# Tuning a minibinder against TsaE

The target is the tRNA threonylcarbamoyladenosine biosynthesis protein TsaE from Veillonellaceae, possibly just one domain of it: MDEVNLTTHSEEETMAFGEWIGAHAVNDLFIALNGDLGTGKTHFVQGLAKGMGINDAVGSPTFMIMNYYEGVLPLKHFDFYRLGDEEDLYNIGWEEYSSGGVTVVEWADVFPALLPPESITVHIERINETMRHISLCWGKGAPESVVKEIIKYVACH

The starting binder has 87 residues: SPKEYKRFLFKFIVKVRNAKDLLRDIDKYFKDNYRMQIYVLLDGPYTIVYVIVPIEVEKEGEDLRRVISFFERLAKKYDAEFYDLGQ

Folding the sequences together gives this model.
């Protein structure tokens, strides 16, 4: 399991990191996105969508469990925070929506057994009002091209 | 200049057991042809599905009528409440 870390100094920097990843996204990219409320997970996802060429606003997922963005490379944005059990996800077609395109799951550690082996796990931790510590880890199944771009970004930031 | 689009908002309220099939039919209809967005919420025994459909301004009259007709058929098929919430 490989790991890299970076520090961002503003919401804009957190969004820019997401945008870098989105610009290099490939089919079957799966991001497990963890961190407490207010750490910038949604800003990261907004960046990811922007990097993928999805210019419409990413919704606030307080009561939403899935946001689907159709396109050449679809983006599927899940939030597990309010779910009672895995059946809630199967009732909306988790197996179909969680494969293909790009999948990003907020509060992914609520149902860790649903995360595929190709997952890139991202954890965002608050340092202060503007600074965030971001750690990323992945196994052998993660898309190599995306992992290389993440490592390149971290080395230069 | 690139094509211009308007975004139209629609809402379904459907029983939880019918949500997967409703979503699959929406997905199939809009596959590869639209920059469509779907938001899904749970509300007790119901699933609430919002669909945002971008429609090309040049084709608005024809394409919007087709989309509404399709959604009305889906609402009947799945015994769902359907709302056209506009732009």
């Amino acid at each position: 399991m490989d790991e890299v870390n970076l520090t961002t100094h503003s919401e804009e920097e957190t969004m820019a990191f997401g945008e870098w990843i989105g610009a290099h996204a490939v089919n079957d990219l799966f991001i497990a996105l963890n961190g407490d409320l207010g750490t910038g997970k949604t800003h990261f996802v907004q960046g990811l969508a922007k990097g993928m060429g999805i210019n419409d606003a990413v919704g606030s997922p307080t009561f939403m469990i899935m946001n689907y963005y159709e396109g050449v490379l679809p983006l599927k944005h899940f939030d597990f925070y309010r779910l009672g059990d895995e059946e809630d996800l199967y009732n909306i077609g988790w197996e179909e929506y969680s494969s293909g395109g790009v999948t990003v799951v907020e509060w992914a550690d609520v149902f860790p057994a649903l995360l595929p082996p190709e997952s890139i796990t991202v954890h965002i931790e608050r340092i202060n009002e503007t600074m965030r510590h971001i750690s990323l880890c992945w196994g052998k199944g993660a898309p190599e091209s995306v992992v290389k771009e993440i490592i390149k970004y971290v080395a230069c930031h | 200049s690139p094509k211009e689009y308007k975004r139209f908002l629609f809402k379904f309220i459907v029983k939880v057991r019918n949500a997967k099939d409703l979503l699959r039919d929406i997905d199939k209809y809009f596959k590869d042809n639209y920059r469509m967005q779907i938001y899904v919420l749970l509300d007790g025994p119901y699933t609430i599905v919002y669909v945002i459909v971008p429609i090309e301004v040049e084709k608005e009259g024809e394409d919007l009528r087709r989309v509404i007709s399709f959604f009305e058929r889906l609402a009947k098929k799945y015994d769902a409440e359907f709302y056209d919430l506009g732009q």

The site includes a target strand, Ile65 to Glu70, its flanking loops, and a helical patch running from Asp88 to Tyr97. The binder's second strand pairs with the target strand through backbone hydrogen bonds, while its first helix lies across the patch. The structures and binding effects described here are all predictions, not measurements.

Each variant is built on, and compared with, the best design so far, which I'll call the working design.

## The paired strands and the neighboring helix

The modeled complex suggests that K20L/Q37W greatly loosens binding relative to the start. Binder Lys20 originally makes a backbone hydrogen bond with target Asn91 and rests against Ile92 and Gly93, while binder Gln37 lies against target Tyr69. The variant cannot be placed reliably, so there are no new contacts to show which swap is responsible. Neither is kept.

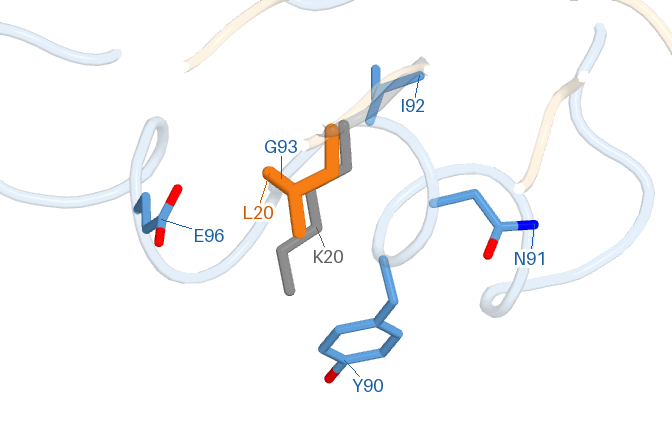
The K20L swap near target Asn91, Ile92 and Gly93, with the old side chain in gray, the new one in orange and target residues in blue. In every panel, a dashed line is a polar contact in that particular model; the description keeps to bonds found in a majority of the models.

When you put V40I into the binder, predicted affinity holds. Either residue hydrogen-bonds through its backbone to target Ile65 and Met66 and nestles against those two and Ile92. This hydrophobic spot apparently accepts an extra carbon without rewarding it, and Val40 stays.

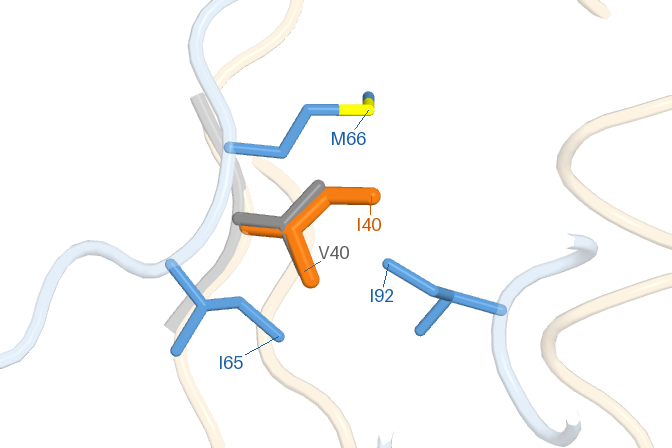
V40I beside target Ile65, Met66 and Ile92.

By the model's reckoning, F30K/I38L binds about as well as the working design. On the binder helix, Phe30 only grazes target Glu70, whereas Lys30 forms a salt bridge with it and a hydrogen bond to Tyr68. On the binder strand, Leu38 keeps isoleucine's contacts with target Tyr68 and also reaches Tyr97. Elsewhere, binder Gln37 gains target Asp56 and binder Leu41 loses target Phe63. New contacts need not add up to a gain, and the pair is dropped.

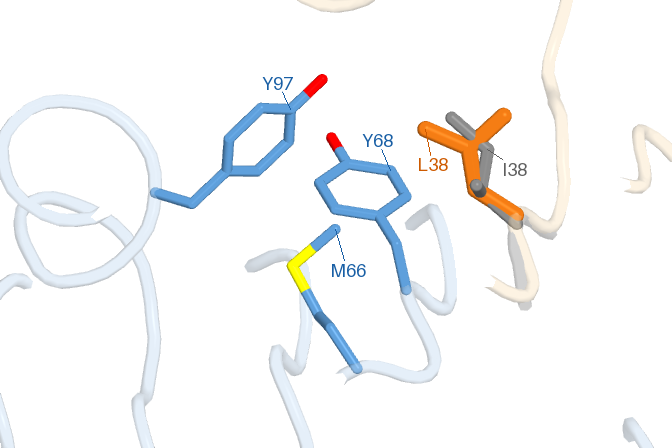
I38L among target Met66, Tyr68 and Tyr97.

With L23D/D27S, the modeled association seems to deteriorate. Binder Leu23 originally sits against target Ile92 and Tyr97, and binder Asp27 also meets that tyrosine. The variant docks differently, with its Asp23 against target Phe63 and its Ser27 lacking a consistent partner. A charge facing a hydrophobic patch is a plausible cause, though the swaps are not separated. Both are discarded.

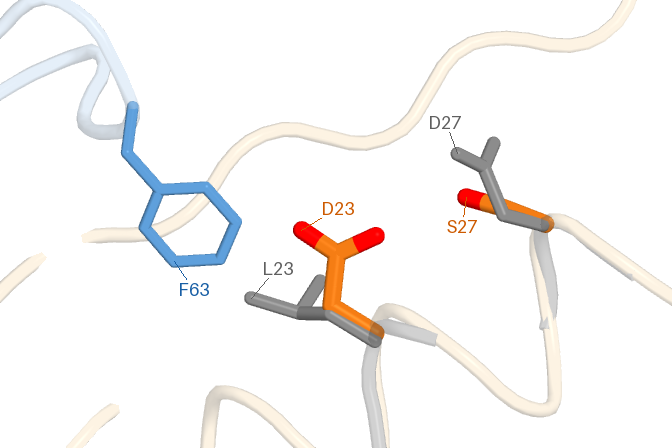
L23D/D27S and target Phe63, with the old binder overlaid on the new pose.

Checked in silico, Q37F/I38T looks like a large downgrade. Binder Gln37 and Ile38 normally lie against target Tyr69 and Tyr68 respectively, but this variant finds no dependable binding position and is set aside. Threonine's smaller, more polar side chain may suit the Tyr68 ring poorly, although the phenylalanine could contribute too.

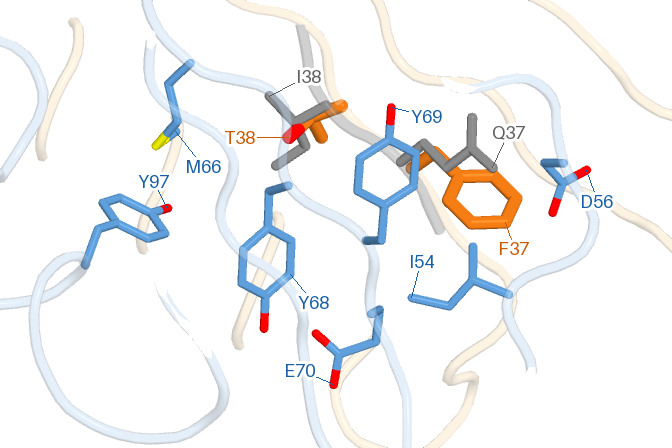
Q37F/I38T near target Tyr68, Tyr69 and Tyr97.

The model suggests that I38Q alone loosens binding. Isoleucine provides backbone pairing and side-chain contact with target Tyr68, whereas with glutamine the placement becomes uncertain. Taken with the leucine and threonine variants, this implies that binder position 38 prefers a hydrophobic side chain. Ile38 stays.

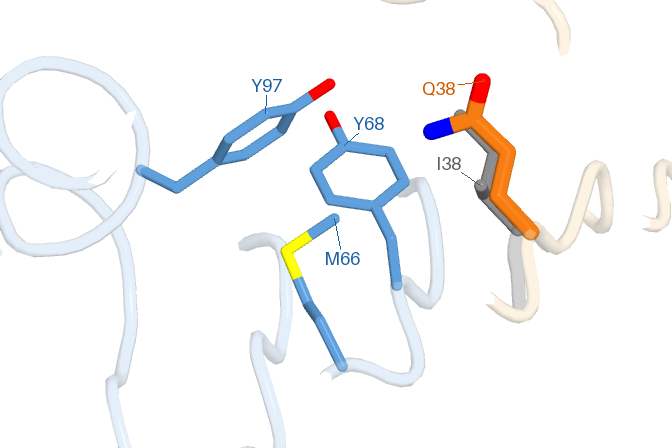
I38Q alongside target Met66, Tyr68 and Tyr97.

When you put K20N/Q37W into the binder, predicted affinity falls sharply. The original residues meet the target at Asn91 to Gly93 and at Tyr69, and no trustworthy arrangement emerges for their replacements. Bulky tryptophan is a suspect, since both variants carrying it fare badly, but both also remove binder Lys20. The start remains the working design.

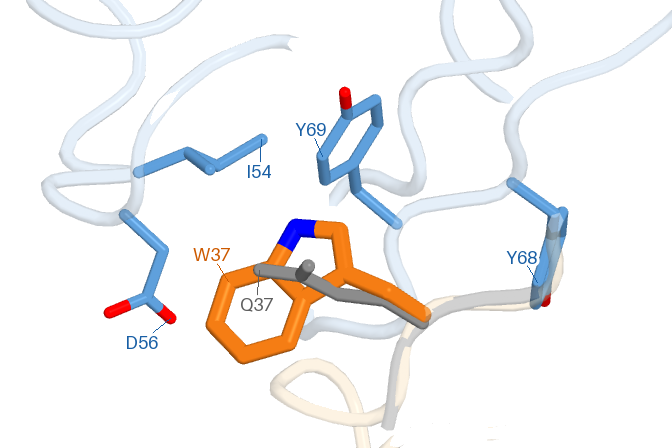
Q37W near target Asp56 and Tyr69, with the variant superimposed on the earlier design's pose.

## Around target Asp88 and Glu70

By the model's reckoning, V16K is a much stronger binder than the working design. Val16, on the binder's first helix, leans against target Asn91, while lysine instead forms a salt bridge with target Asp88. Its length and positive charge probably explain the gain, since valine offers nothing to a carboxylate. Binder Tyr39 also picks up target Tyr69, and binder Leu41 loses target Phe63. V16K joins the working design.

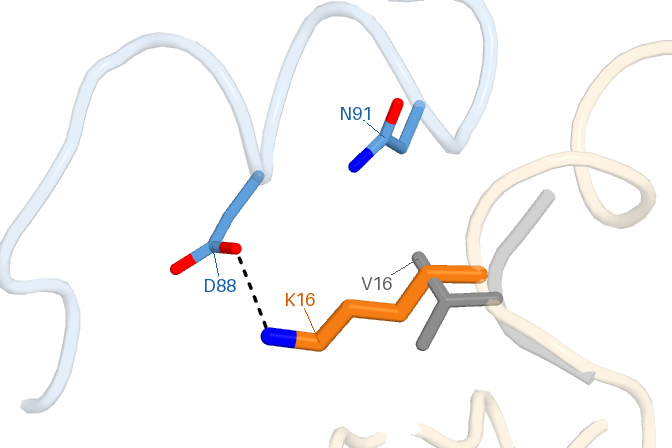
V16K with target Asp88 and Asn91.

With D27V/D32G, the predicted association improves. Binder Asp27 touches and hydrogen-bonds to target Tyr97 in the working design. Valine gives up that bond but contacts both Tyr68 and Tyr97, a reasonable setting for a nonpolar group.

In the binder loop, Asp32 has no lasting partner, whereas Gly32 hydrogen-bonds through its backbone to target Glu70. Added flexibility and the removal of a negative charge near that glutamate may both help. Binder Val40 loses touch with target Ile92. Both swaps carry forward, with their separate contributions unknown.

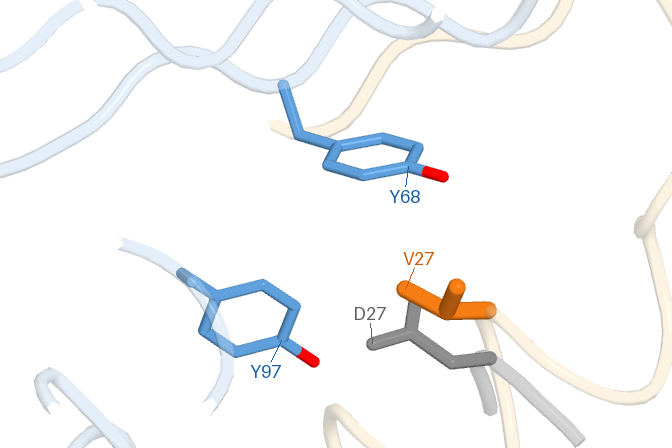
D27V next to target Tyr68 and Tyr97.

## Along the binder's second strand and first helix

Checked in silico, R35G/Y39M looks like an upgrade. Binder Arg35 only brushes target Asp56 and Glu70, while Gly35 bonds backbone to backbone with Glu70, which may extend the strand pairing. Binder Tyr39 rests on target Met64 and Asn67, whereas methionine makes only glancing contacts nearby.

The benefit could also be indirect: binder Gln37 gains a hydrogen bond to target Asn67 and binder Val40 regains target Ile92, although binder Leu23 loses target Tyr97. The pair enters the working design together.

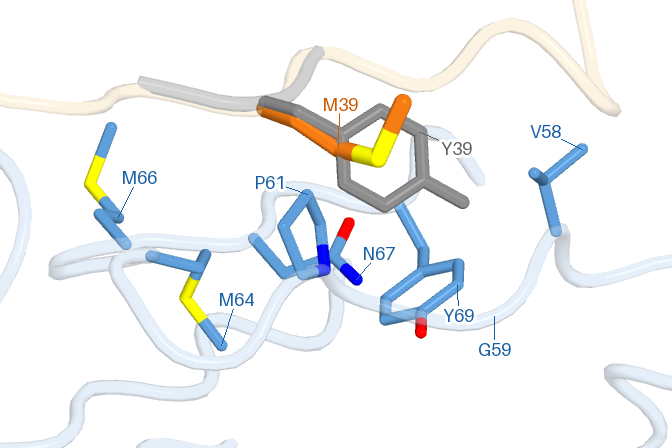
Y39M near target Val58, Pro61, Met64 and Asn67.

The modeled complex suggests that L23I leaves binding essentially unchanged. Isoleucine keeps leucine's contact with target Ile92 and adds Tyr97. Either hydrophobic shape seems adequate for this patch, so the binder retains Leu23.

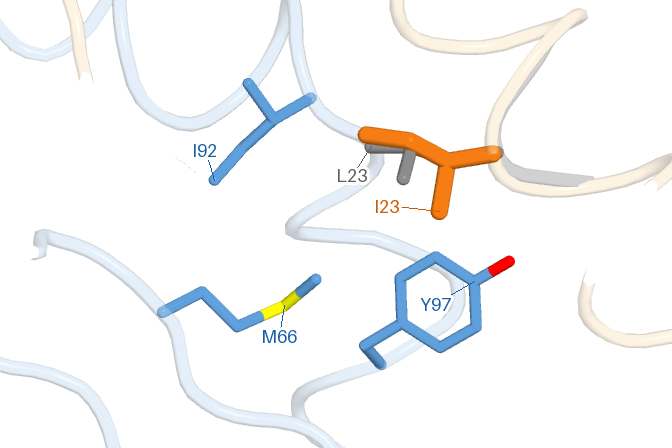
L23I facing target Met66, Ile92 and Tyr97.

When you put F30H/Q37F into the binder, computed affinity holds. Histidine, like the phenylalanine it replaces, merely skims target Glu70. Binder Phe37 gives up glutamine's hydrogen bonds to target Val58 and Asn67 but lies against both residues and Tyr69, perhaps trading polar bonds for buried surface. Among other shifts, binder Leu42 gains a backbone bond with target Phe63.

Phenylalanine's acceptability here points toward I38T as the trouble in Q37F/I38T, though the surrounding design has changed. Neither swap is adopted.

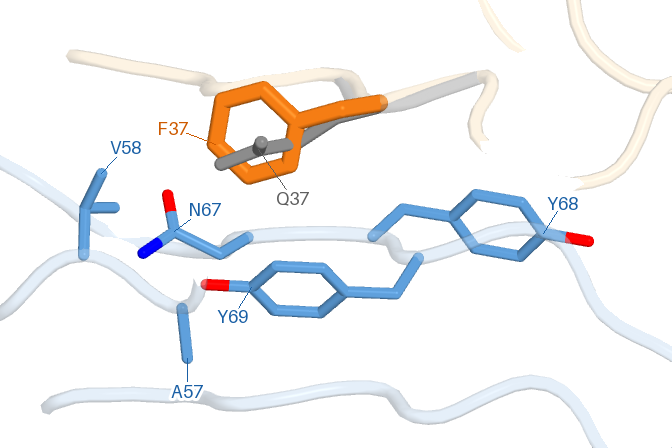
Q37F beside target Val58, Asn67 and Tyr69.

By the model's reckoning, Q37V/M39W is about as good a binder as the working design. Binder Val37 keeps contact with target Tyr69 but loses glutamine's hydrogen bonds, while binder Trp39 settles against target Asn67, which methionine scarcely reaches. The effects may cancel, or both positions may be permissive. The working design stays as it is.

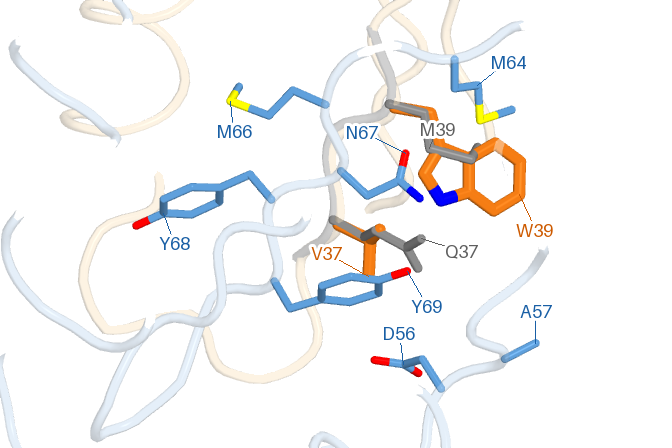
Q37V/M39W with target Met64, Asn67 and Tyr69.

## The patch from target Asn91 to Tyr97

With K20Q/G35H, the modeled association seems to weaken. Binder Gln20 preserves lysine's contacts with target Asn91, Ile92 and Gly93 and adds a hydrogen bond to Glu96. Binder His35 retains glycine's backbone bond to target Glu70. The contacts don't explain the decline, though losing a positive charge or glycine's backbone freedom might. The pair is dropped.

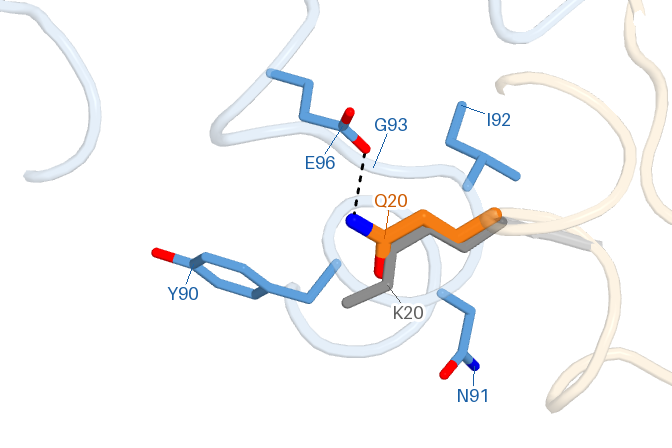
K20Q near target Asn91, Ile92, Gly93 and Glu96.

Checked in silico, K20N/R24Y looks like a downgrade. The shorter Asn20 keeps the binder's backbone bond to target Asn91 but no longer reaches Ile92 or Gly93. Binder Arg24 forms a salt bridge with target Glu96, whereas tyrosine only grazes Glu96 and Tyr97. Reduced packing and the loss of two positive charges beside an acidic patch are both plausible causes. Neither swap is kept.

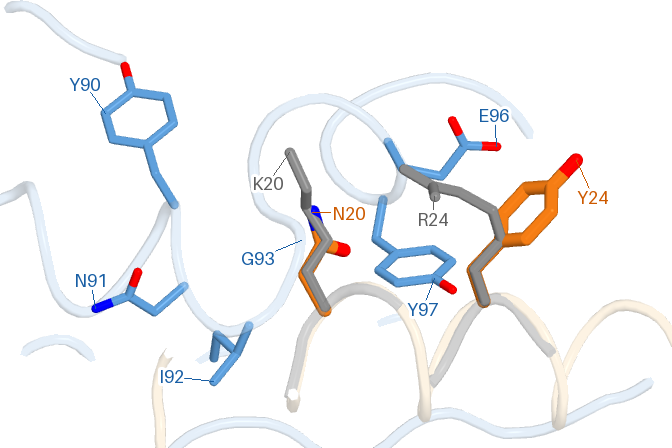
K20N/R24Y opposite target Ile92, Gly93, Glu96 and Tyr97.

## The whole interface

The best design overall is V16K/D27V/D32G/R35G/Y39M, which has a confidently modeled interface and is predicted to bind far better than the start.

Its sequence is: SPKEYKRFLFKFIVKKRNAKDLLRDIVKYFKGNYGMQIMVLLDGPYTIVYVIVPIEVEKEGEDLRRVISFFERLAKKYDAEFYDLGQ

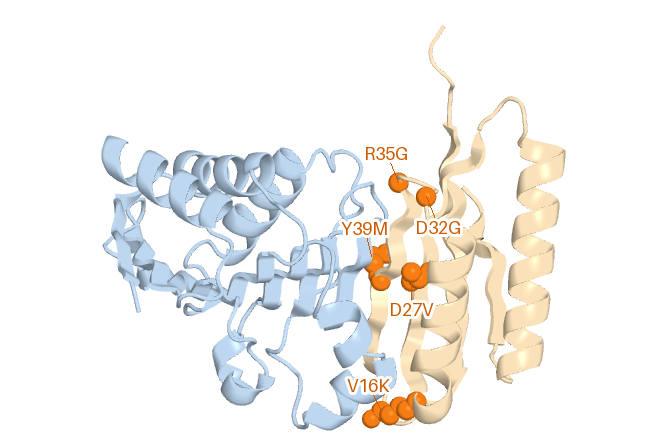
The final complex, with the target in pale blue, the binder in pale orange and the side chains that differ from the start as orange spheres.

The predictions favor a binder strand that pairs with target Ile65 to Glu70 through the backbone at positions 35, 36, 38 and 40. Around it, they favor aliphatic side chains at binder positions 23, 27, 38 and 40, covering target Ile65, Met66, Tyr68, Ile92 and Tyr97.

On the binder helix, positive charge is favored. The clearest case is Lys16 opposite target Asp88, while support for Lys20, and for Arg24 opposite target Glu96, comes only from paired swaps. The same caution applies to binder glycines 32 and 35, whose backbones engage target Glu70. Binder positions 37 and 39 appear to accept several shapes.

The predictions argue against a polar residue at binder position 38 and, less certainly, against a negative charge at 23, tryptophan at 37 or replacing Lys20.